# Side-chain requirements for a minibinder against a PqqD family protein

The site on this PqqD family protein from Hyphomicrobiales poses a mixed chemical problem. Strands present methionine and leucine side chains beside backbone groups available for hydrogen bonding, while neighbouring helices combine hydrophobic residues with carboxylates. A binder must cover the nonpolar surface while giving the polar groups suitable partners.

Target sequence: MSENEVNLSCCLELASKVTLKAMGESEGGVLLKLDSGEMYTVNDTTVAFLETLDGKTTLSDAVGRLHGIFDVDREILESDLTSIAGELLDQKLIRIA

Starting binder, 91 residues: RRRRRFWRRRRRRKGKKKKKKKAAKSGGLPDEIQEEIDEYLDGAKKMIKRMRKDRDDDDDDDFLNPGFRPDDEDFQKKLKRIRKKLEEAEN

Structure prediction before any mutation:
């Protein structure tokens, strides 16, 4: 059984040579891996999350910022962001700073 | 039991005072390279919008969709040029 690798005290950032482009208001965005040419579409919620990541913001801080923007219970937000971060780490779209 | 992967934004009272600069400030990339990346992504956005027109009625708004790679020769040429410029800038 895999262990949880992401916790609330992790600082996260976009992986090397990965760039994010928002597609417009509420239309989500695109992540591009410059090395491989692979592209990933993400929804507006994930774009908002990725915009908080600067290598100095912890996951806990990101939760707080998004909770102020989105109308969702904090516990659900924490669970979803932890899951999203894990997926992004698995695809090497973000990294632990 | 179905899980929502979409959160609703809170109501805003103050309007939209924050006009954000669209220029993403990434760490230290030269402007020329960022412009080429922007042009590449503009082409990709048009492709993605065409793919969305063919989508099914089951509209799940996933946080992260599976990755894909454009196979078109124009995309591959542009990407190769961007990579070459990135390698030159790293020296």
């Amino acid at each position: 059984m895999s262990e949880n690798e992401v916790n609330l005290s992790c600082c996260l950032e976009l992986a090397s040579k990965v760039t994010l482009k928002a597609m417009g208001e509420s239309e989500g965005g695109v992540l591009l891996k410059l090395d491989s040419g692979e592209m990933y579409t993400v929804n507006d919620t994930t774009v908002a999350f990725l915009e908080t990541l600067d290598g100095k913001t912890t996951l806990s801080d990101a939760v707080g910022r998004l909770h102020g923007i989105f109308d969702v219970d904090r516990e659900i937000l924490e669970s979803d962001l932890t899951s999203i971060a894990g997926e992004l780490l698995d695809q090497k779209l973000i990294r632990i700073a | 039991r179905r899980r929502r992967r979409f959160w609703r934004r809170r109501r805003r009272r103050k309007g939209k005072k924050k006009k954000k600069k669209k220029a993403a400030k990434s760490g230290g990339l030269p402007d020329e390279i960022q412009e080429e990346i922007d042009e590449y992504l503009d082409g990709a956005k048009k492709m993605i919008k065409r793919m969305r027109k063919d989508r099914d009625d089951d509209d799940d708004d996933d946080f992260l969709n599976p990755g894909f790679r454009p196979d078109d020769e124009d995309f591959q040429k542009k990407l190769k040029r961007i990579r070459k410029k990135l390698e030159e800038a790293e020296n």

All structures here are computed, as is every verdict on whether binding rises, falls or holds; nothing is measured. Each mutant is made from, and compared with, the best design so far, called the incumbent. Mutations always refer to the binder.

## The binder's helices and flanking loops

The first mutant combines F68M and R83E. Loop residue F68 rests against target M39 and pairs with its backbone, while R83, in helix 2, hydrogen-bonds to the backbone of target L34 and D35. If the binder undergoes both mutations, its complex is predicted to form as readily, so the starting design stays. M68 keeps only the backbone pairing. E83 trades the hydrogen bonds for a salt bridge to target K17 and contact with L34, so gains and losses may cancel.

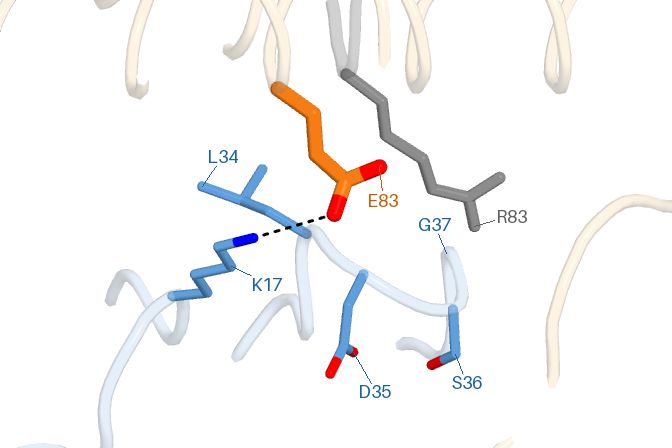
R83E beside target K17, L34 and D35, with the old side chain gray, the new one orange and target residues blue. Here and below, any dashes link polar atoms that lie close in one sampled model; a bond that most other predictions lack is treated as absent in the text.

R4L alters a loop residue with no persistent contact, and D38E a helix 1 residue salt-bridged to target K21. When introduced together, they have no predicted effect on binding and are not retained. Neither new residue engages the target steadily, suggesting that this bridge is dispensable.

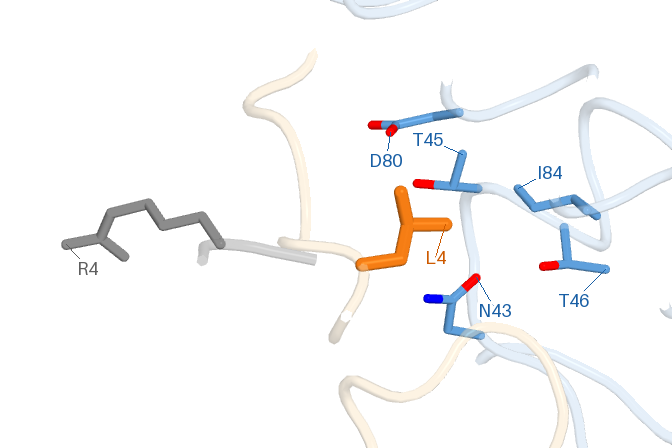
R4L near target N43, T45 and D80, with the old binder laid onto the new pose.

R83Q replaces the arginine that reaches the backbone of target L34 and D35. Binding is examined for this variant, and the computed result is a gain, making it the incumbent. Glutamine preserves the backbone hydrogen bonds, which glutamate lost. A neutral donor plausibly suits this loop because it supplies them without bringing a positive charge near target K17.

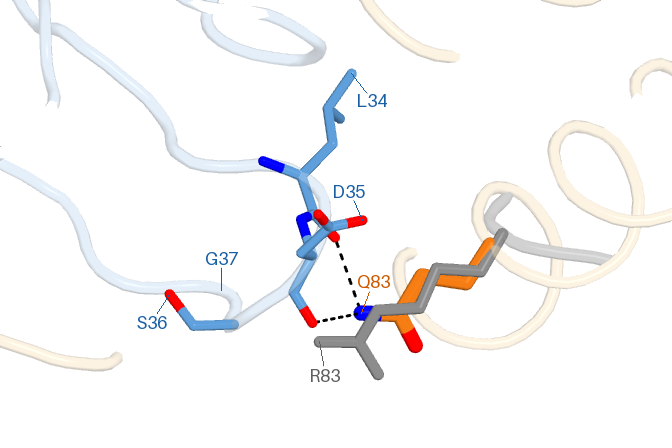
R83Q beside target L34, D35, S36 and G37.

I37V shortens a helix 1 side chain lying against target L34. The complex is expected to form as readily as before, and isoleucine stays. Valine still meets L34 and also touches target T19, so either branched residue appears adequate.

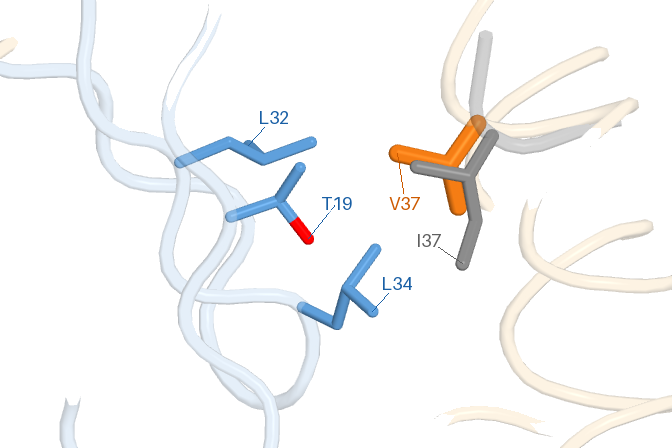
I37V among target T19, L32 and L34.

## The loops on either side of helix 1

K25I and D59Q change two loop residues without lasting target contacts. Together they leave predicted binding unchanged and are set aside. I25 only grazes target T19 and Q59 finds no partner, so little seems to be added to the interface.

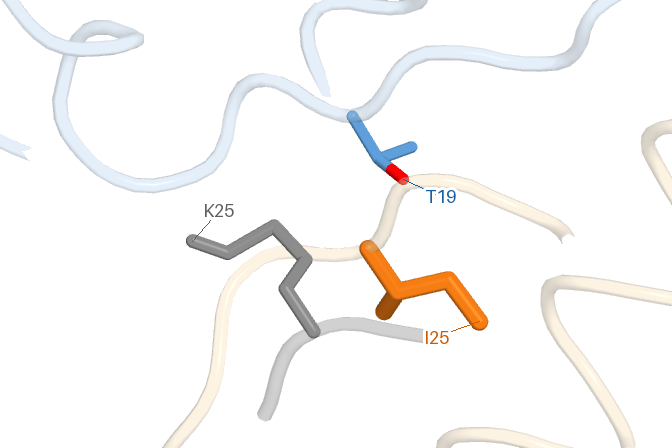
K25I near target T19, with the old binder laid onto the new pose.

K22E changes a residue with no steady partner, and the accompanying G67P a glycine that brushes target M39 and Y40. The modelled result is parity with the incumbent, which stands. E22 remains unengaged, while proline settles against target E38 and Y40, apparently to little advantage.

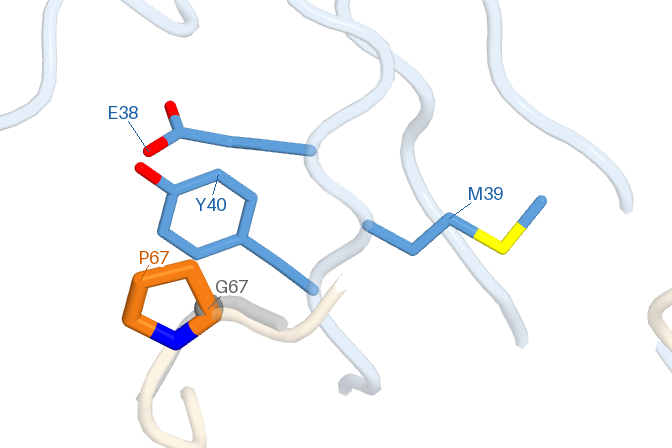
G67P beside target E38, M39 and Y40.

L64I rearranges a loop side chain nestled among target Y40, E87, L88 and L93. With this mutation the complex is predicted to form just as readily, and leucine is kept. Isoleucine retains target Y40 and E87 and exchanges the two leucines for V42, suggesting that the pocket accepts either aliphatic shape.

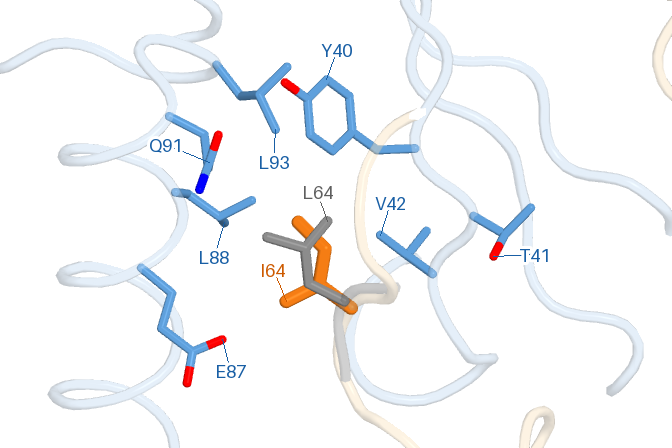
L64I among target Y40, V42, E87, L88 and L93.

## The N-terminal loop and helix 1

One mutant carries W7Y, K25I and F63A. W7 lies among target T45, F70, V72, L77 and L81 and hydrogen-bonds to D80; K25 is unengaged; F63 touches target T45 and I84 and bonds to N43 and T46 through its backbone. Introduced together, the mutations improve predicted binding, and all are carried forward.

Y7 gives up target L81 and a backbone bond to T45 but otherwise fills the same pocket, still bonding to D80. I25 meets target T19, and A63 keeps its backbone bonds and the I84 contact. Binder R5 now reaches target D80, S83 and I84, perhaps using room freed by the smaller side chains, although no single mutation can be credited.

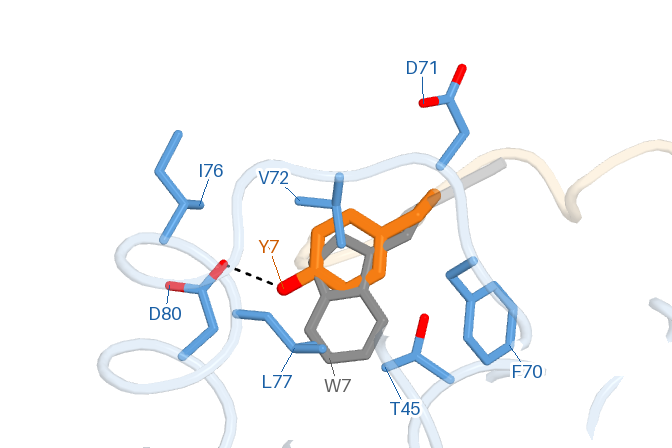
W7Y among target T45, F70, V72, L77 and D80.

G27N changes a loop glycine without steady contacts, and K45I a helix 1 lysine lying across target K21 and M23. For this pair the computed result is a gain, and it becomes the incumbent. N27 touches target L14 and hydrogen-bonds to its backbone, while binder I25 now pairs with the backbone of target L20. I45 covers the same residues as the lysine, without placing a positive charge beside target K21. Better loop anchoring, the removed charge or both could be responsible.

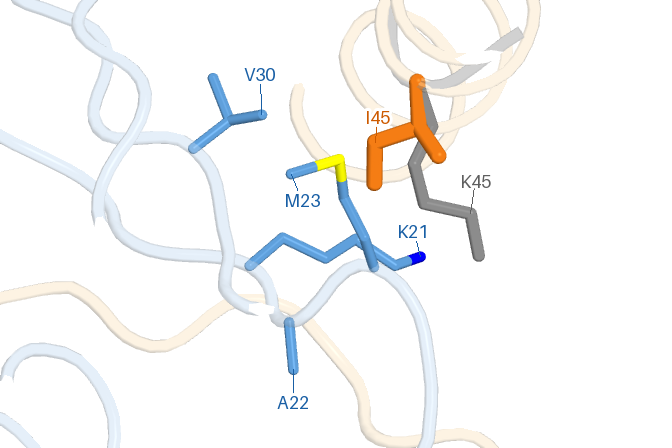
K45I beside target K21, M23 and V30.

Y7F removes the hydroxyl from the ring that hydrogen-bonds to target D80, and S26G removes a side chain touching target T19. The complex is expected to form as readily, so neither is adopted. F7 loses the D80 bond but stays in the pocket, adding target I76 and a backbone bond to T45, while G26 makes only glancing contacts. Filling the pocket probably matters more than the hydroxyl.

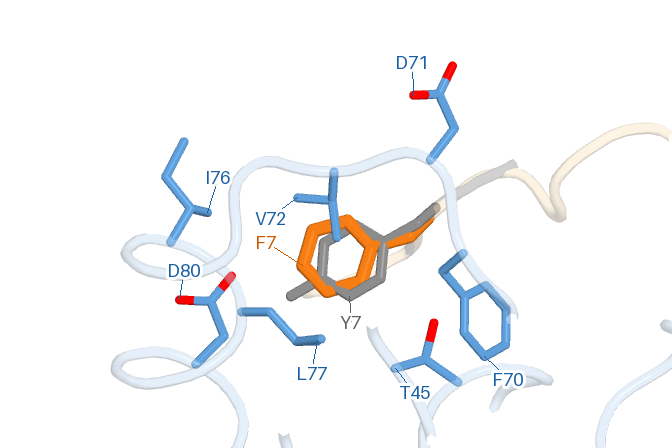
Y7F among target T45, F70, I76, L77 and D80.

I45Y enlarges the residue covering target K21 and M23, and F68V shrinks the one against target M39. In combination they impair predicted binding and are discarded. Y45 leaves K21 and reaches target V30, T41 and the E27 backbone, while binder I48 loses its hold on V30 and T41. V68 keeps only backbone pairing. The tyrosine may crowd out its helical neighbour, but the loss could also arise at position 68.

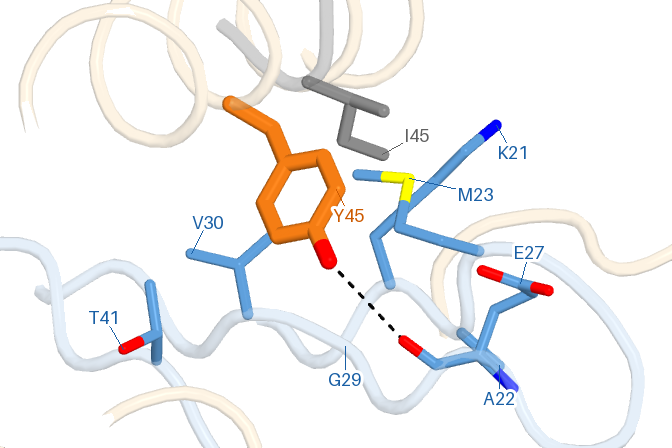
I45Y among target K21, M23, E27, V30 and T41.

## Loop positions around the interface

R13K alters a loop residue with no regular partner. The predicted result is parity, and arginine remains. Lysine is equally unengaged and preserves the charge, which likely explains the indifference.

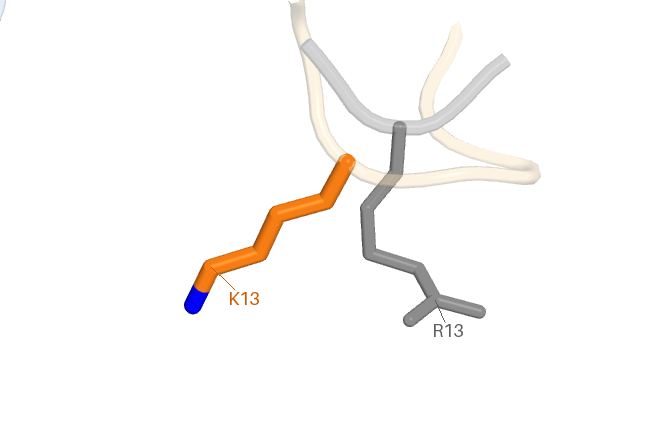
R13K, with no target residue close enough to be drawn.

G67P now appears alone, replacing the glycine that skims target M39 and Y40. The modelled complex forms as readily, leaving the incumbent in place. Proline again meets target E38 and Y40, but contacts with target M23, M39 and E51 lapse elsewhere, possibly offsetting it.

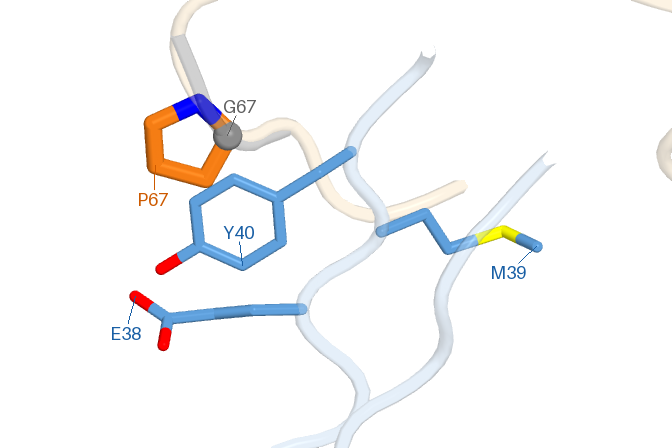
G67P next to target E38, M39 and Y40.

R4F changes a residue whose backbone now bonds to target N43. It has no predicted effect on binding and is not kept. F4 finds no stable contact, and binder R3 loses its salt bridge to target D80, so these peripheral interactions appear to contribute little.

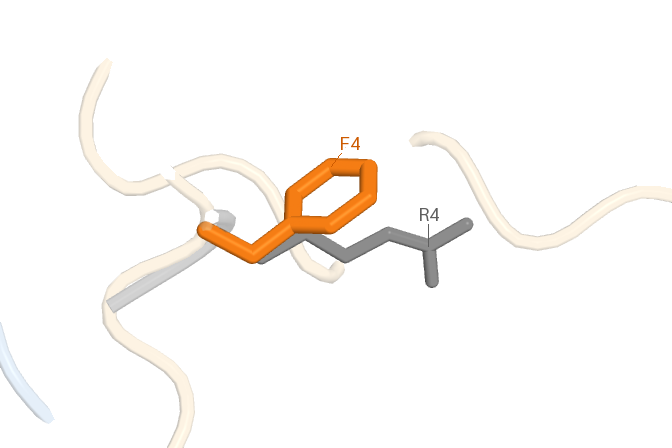
R4F, with no target residue near enough to be shown.

A24V enlarges a loop residue touching target K21. The computed result is level with the incumbent, so alanine stays. Valine also reaches target T19, but this patch may be too exposed to reward extra bulk.

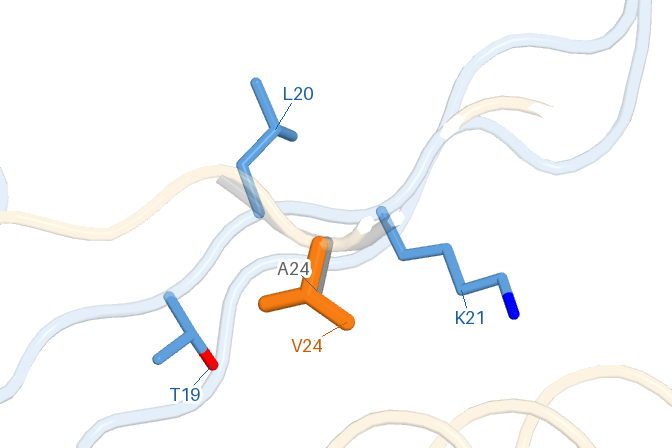
A24V beside target T19, L20 and K21.

R5Q, R69Q and P70Q are made together. R5 bonds to target S83 and E87 and lies against D80 and I84; R69 touches target E38 and bonds to the S36 backbone; P70 touches target M39. The complex is predicted to form as readily, and the incumbent holds. The glutamines lose the S83, E87 and E38 interactions but preserve the others, suggesting that neither arginine's charge is essential.

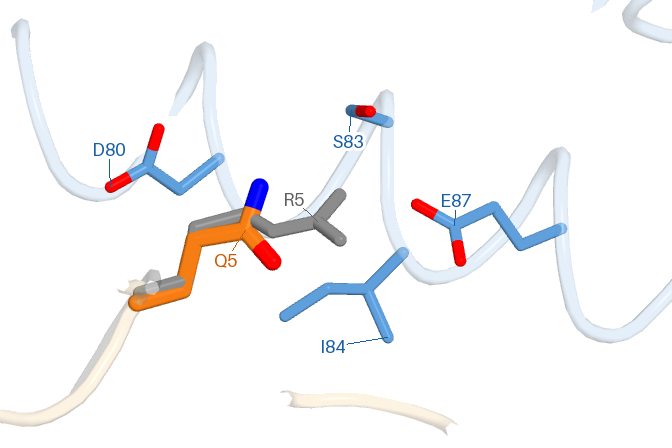
R5Q beside target D80, S83, I84 and E87.

F6Y adds a hydroxyl to a ring resting on target N43. It leaves predicted binding unchanged and is not adopted. Tyrosine makes the same contact, and its hydroxyl seems to find no partner.

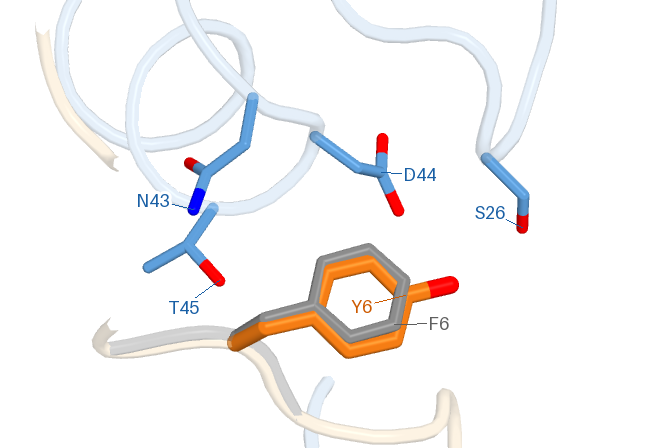
F6Y near target S26, N43, D44 and T45.

## What the site asks of a binder

The best design carries W7Y, K25I, G27N, K45I, F63A and R83Q. Its interface is confidently modelled, and it is predicted to bind far better than the starting design.

Final binder: RRRRRFYRRRRRRKGKKKKKKKAAISNGLPDEIQEEIDEYLDGAIKMIKRMRKDRDDDDDDDALNPGFRPDDEDFQKKLKRIQKKLEEAEN

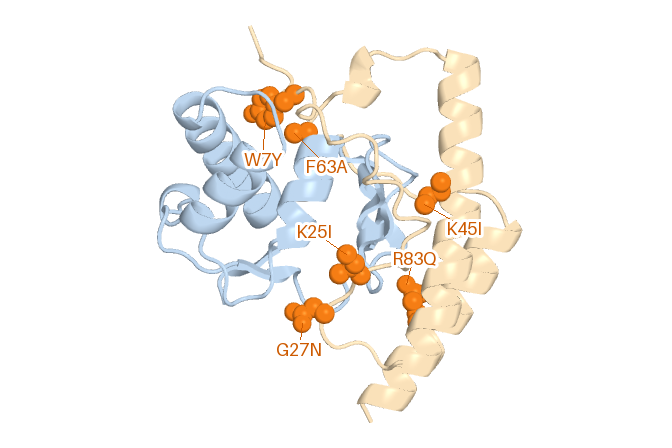
The whole final complex, with the target pale blue, the binder pale orange and side chains that differ from the start as orange spheres.

The predictions favor an aromatic ring at binder position 7, in the pocket of target T45, F70, V72 and L77, and leucine or isoleucine at 64, against target Y40 and E87. Nonpolar surfaces of helix 1, at positions 37, 40, 41, 45 and 48, cover the target's strands and L34. Backbone hydrogen bonds from binder residues 62 to 68 to target M39, T41 and N43 complete this core, where alanine suffices at 63.

The clearest single preference is a neutral amide at binder position 83, facing the backbone of target L34 and D35. Isoleucine at 45 and asparagine at 27 are favored as a pair, as are Y7, I25 and A63 as a group. The predictions argue against combining a bulky ring at 45 with a small residue at 68, and show little return from adding bulk or adjusting charge at the edges of the interface.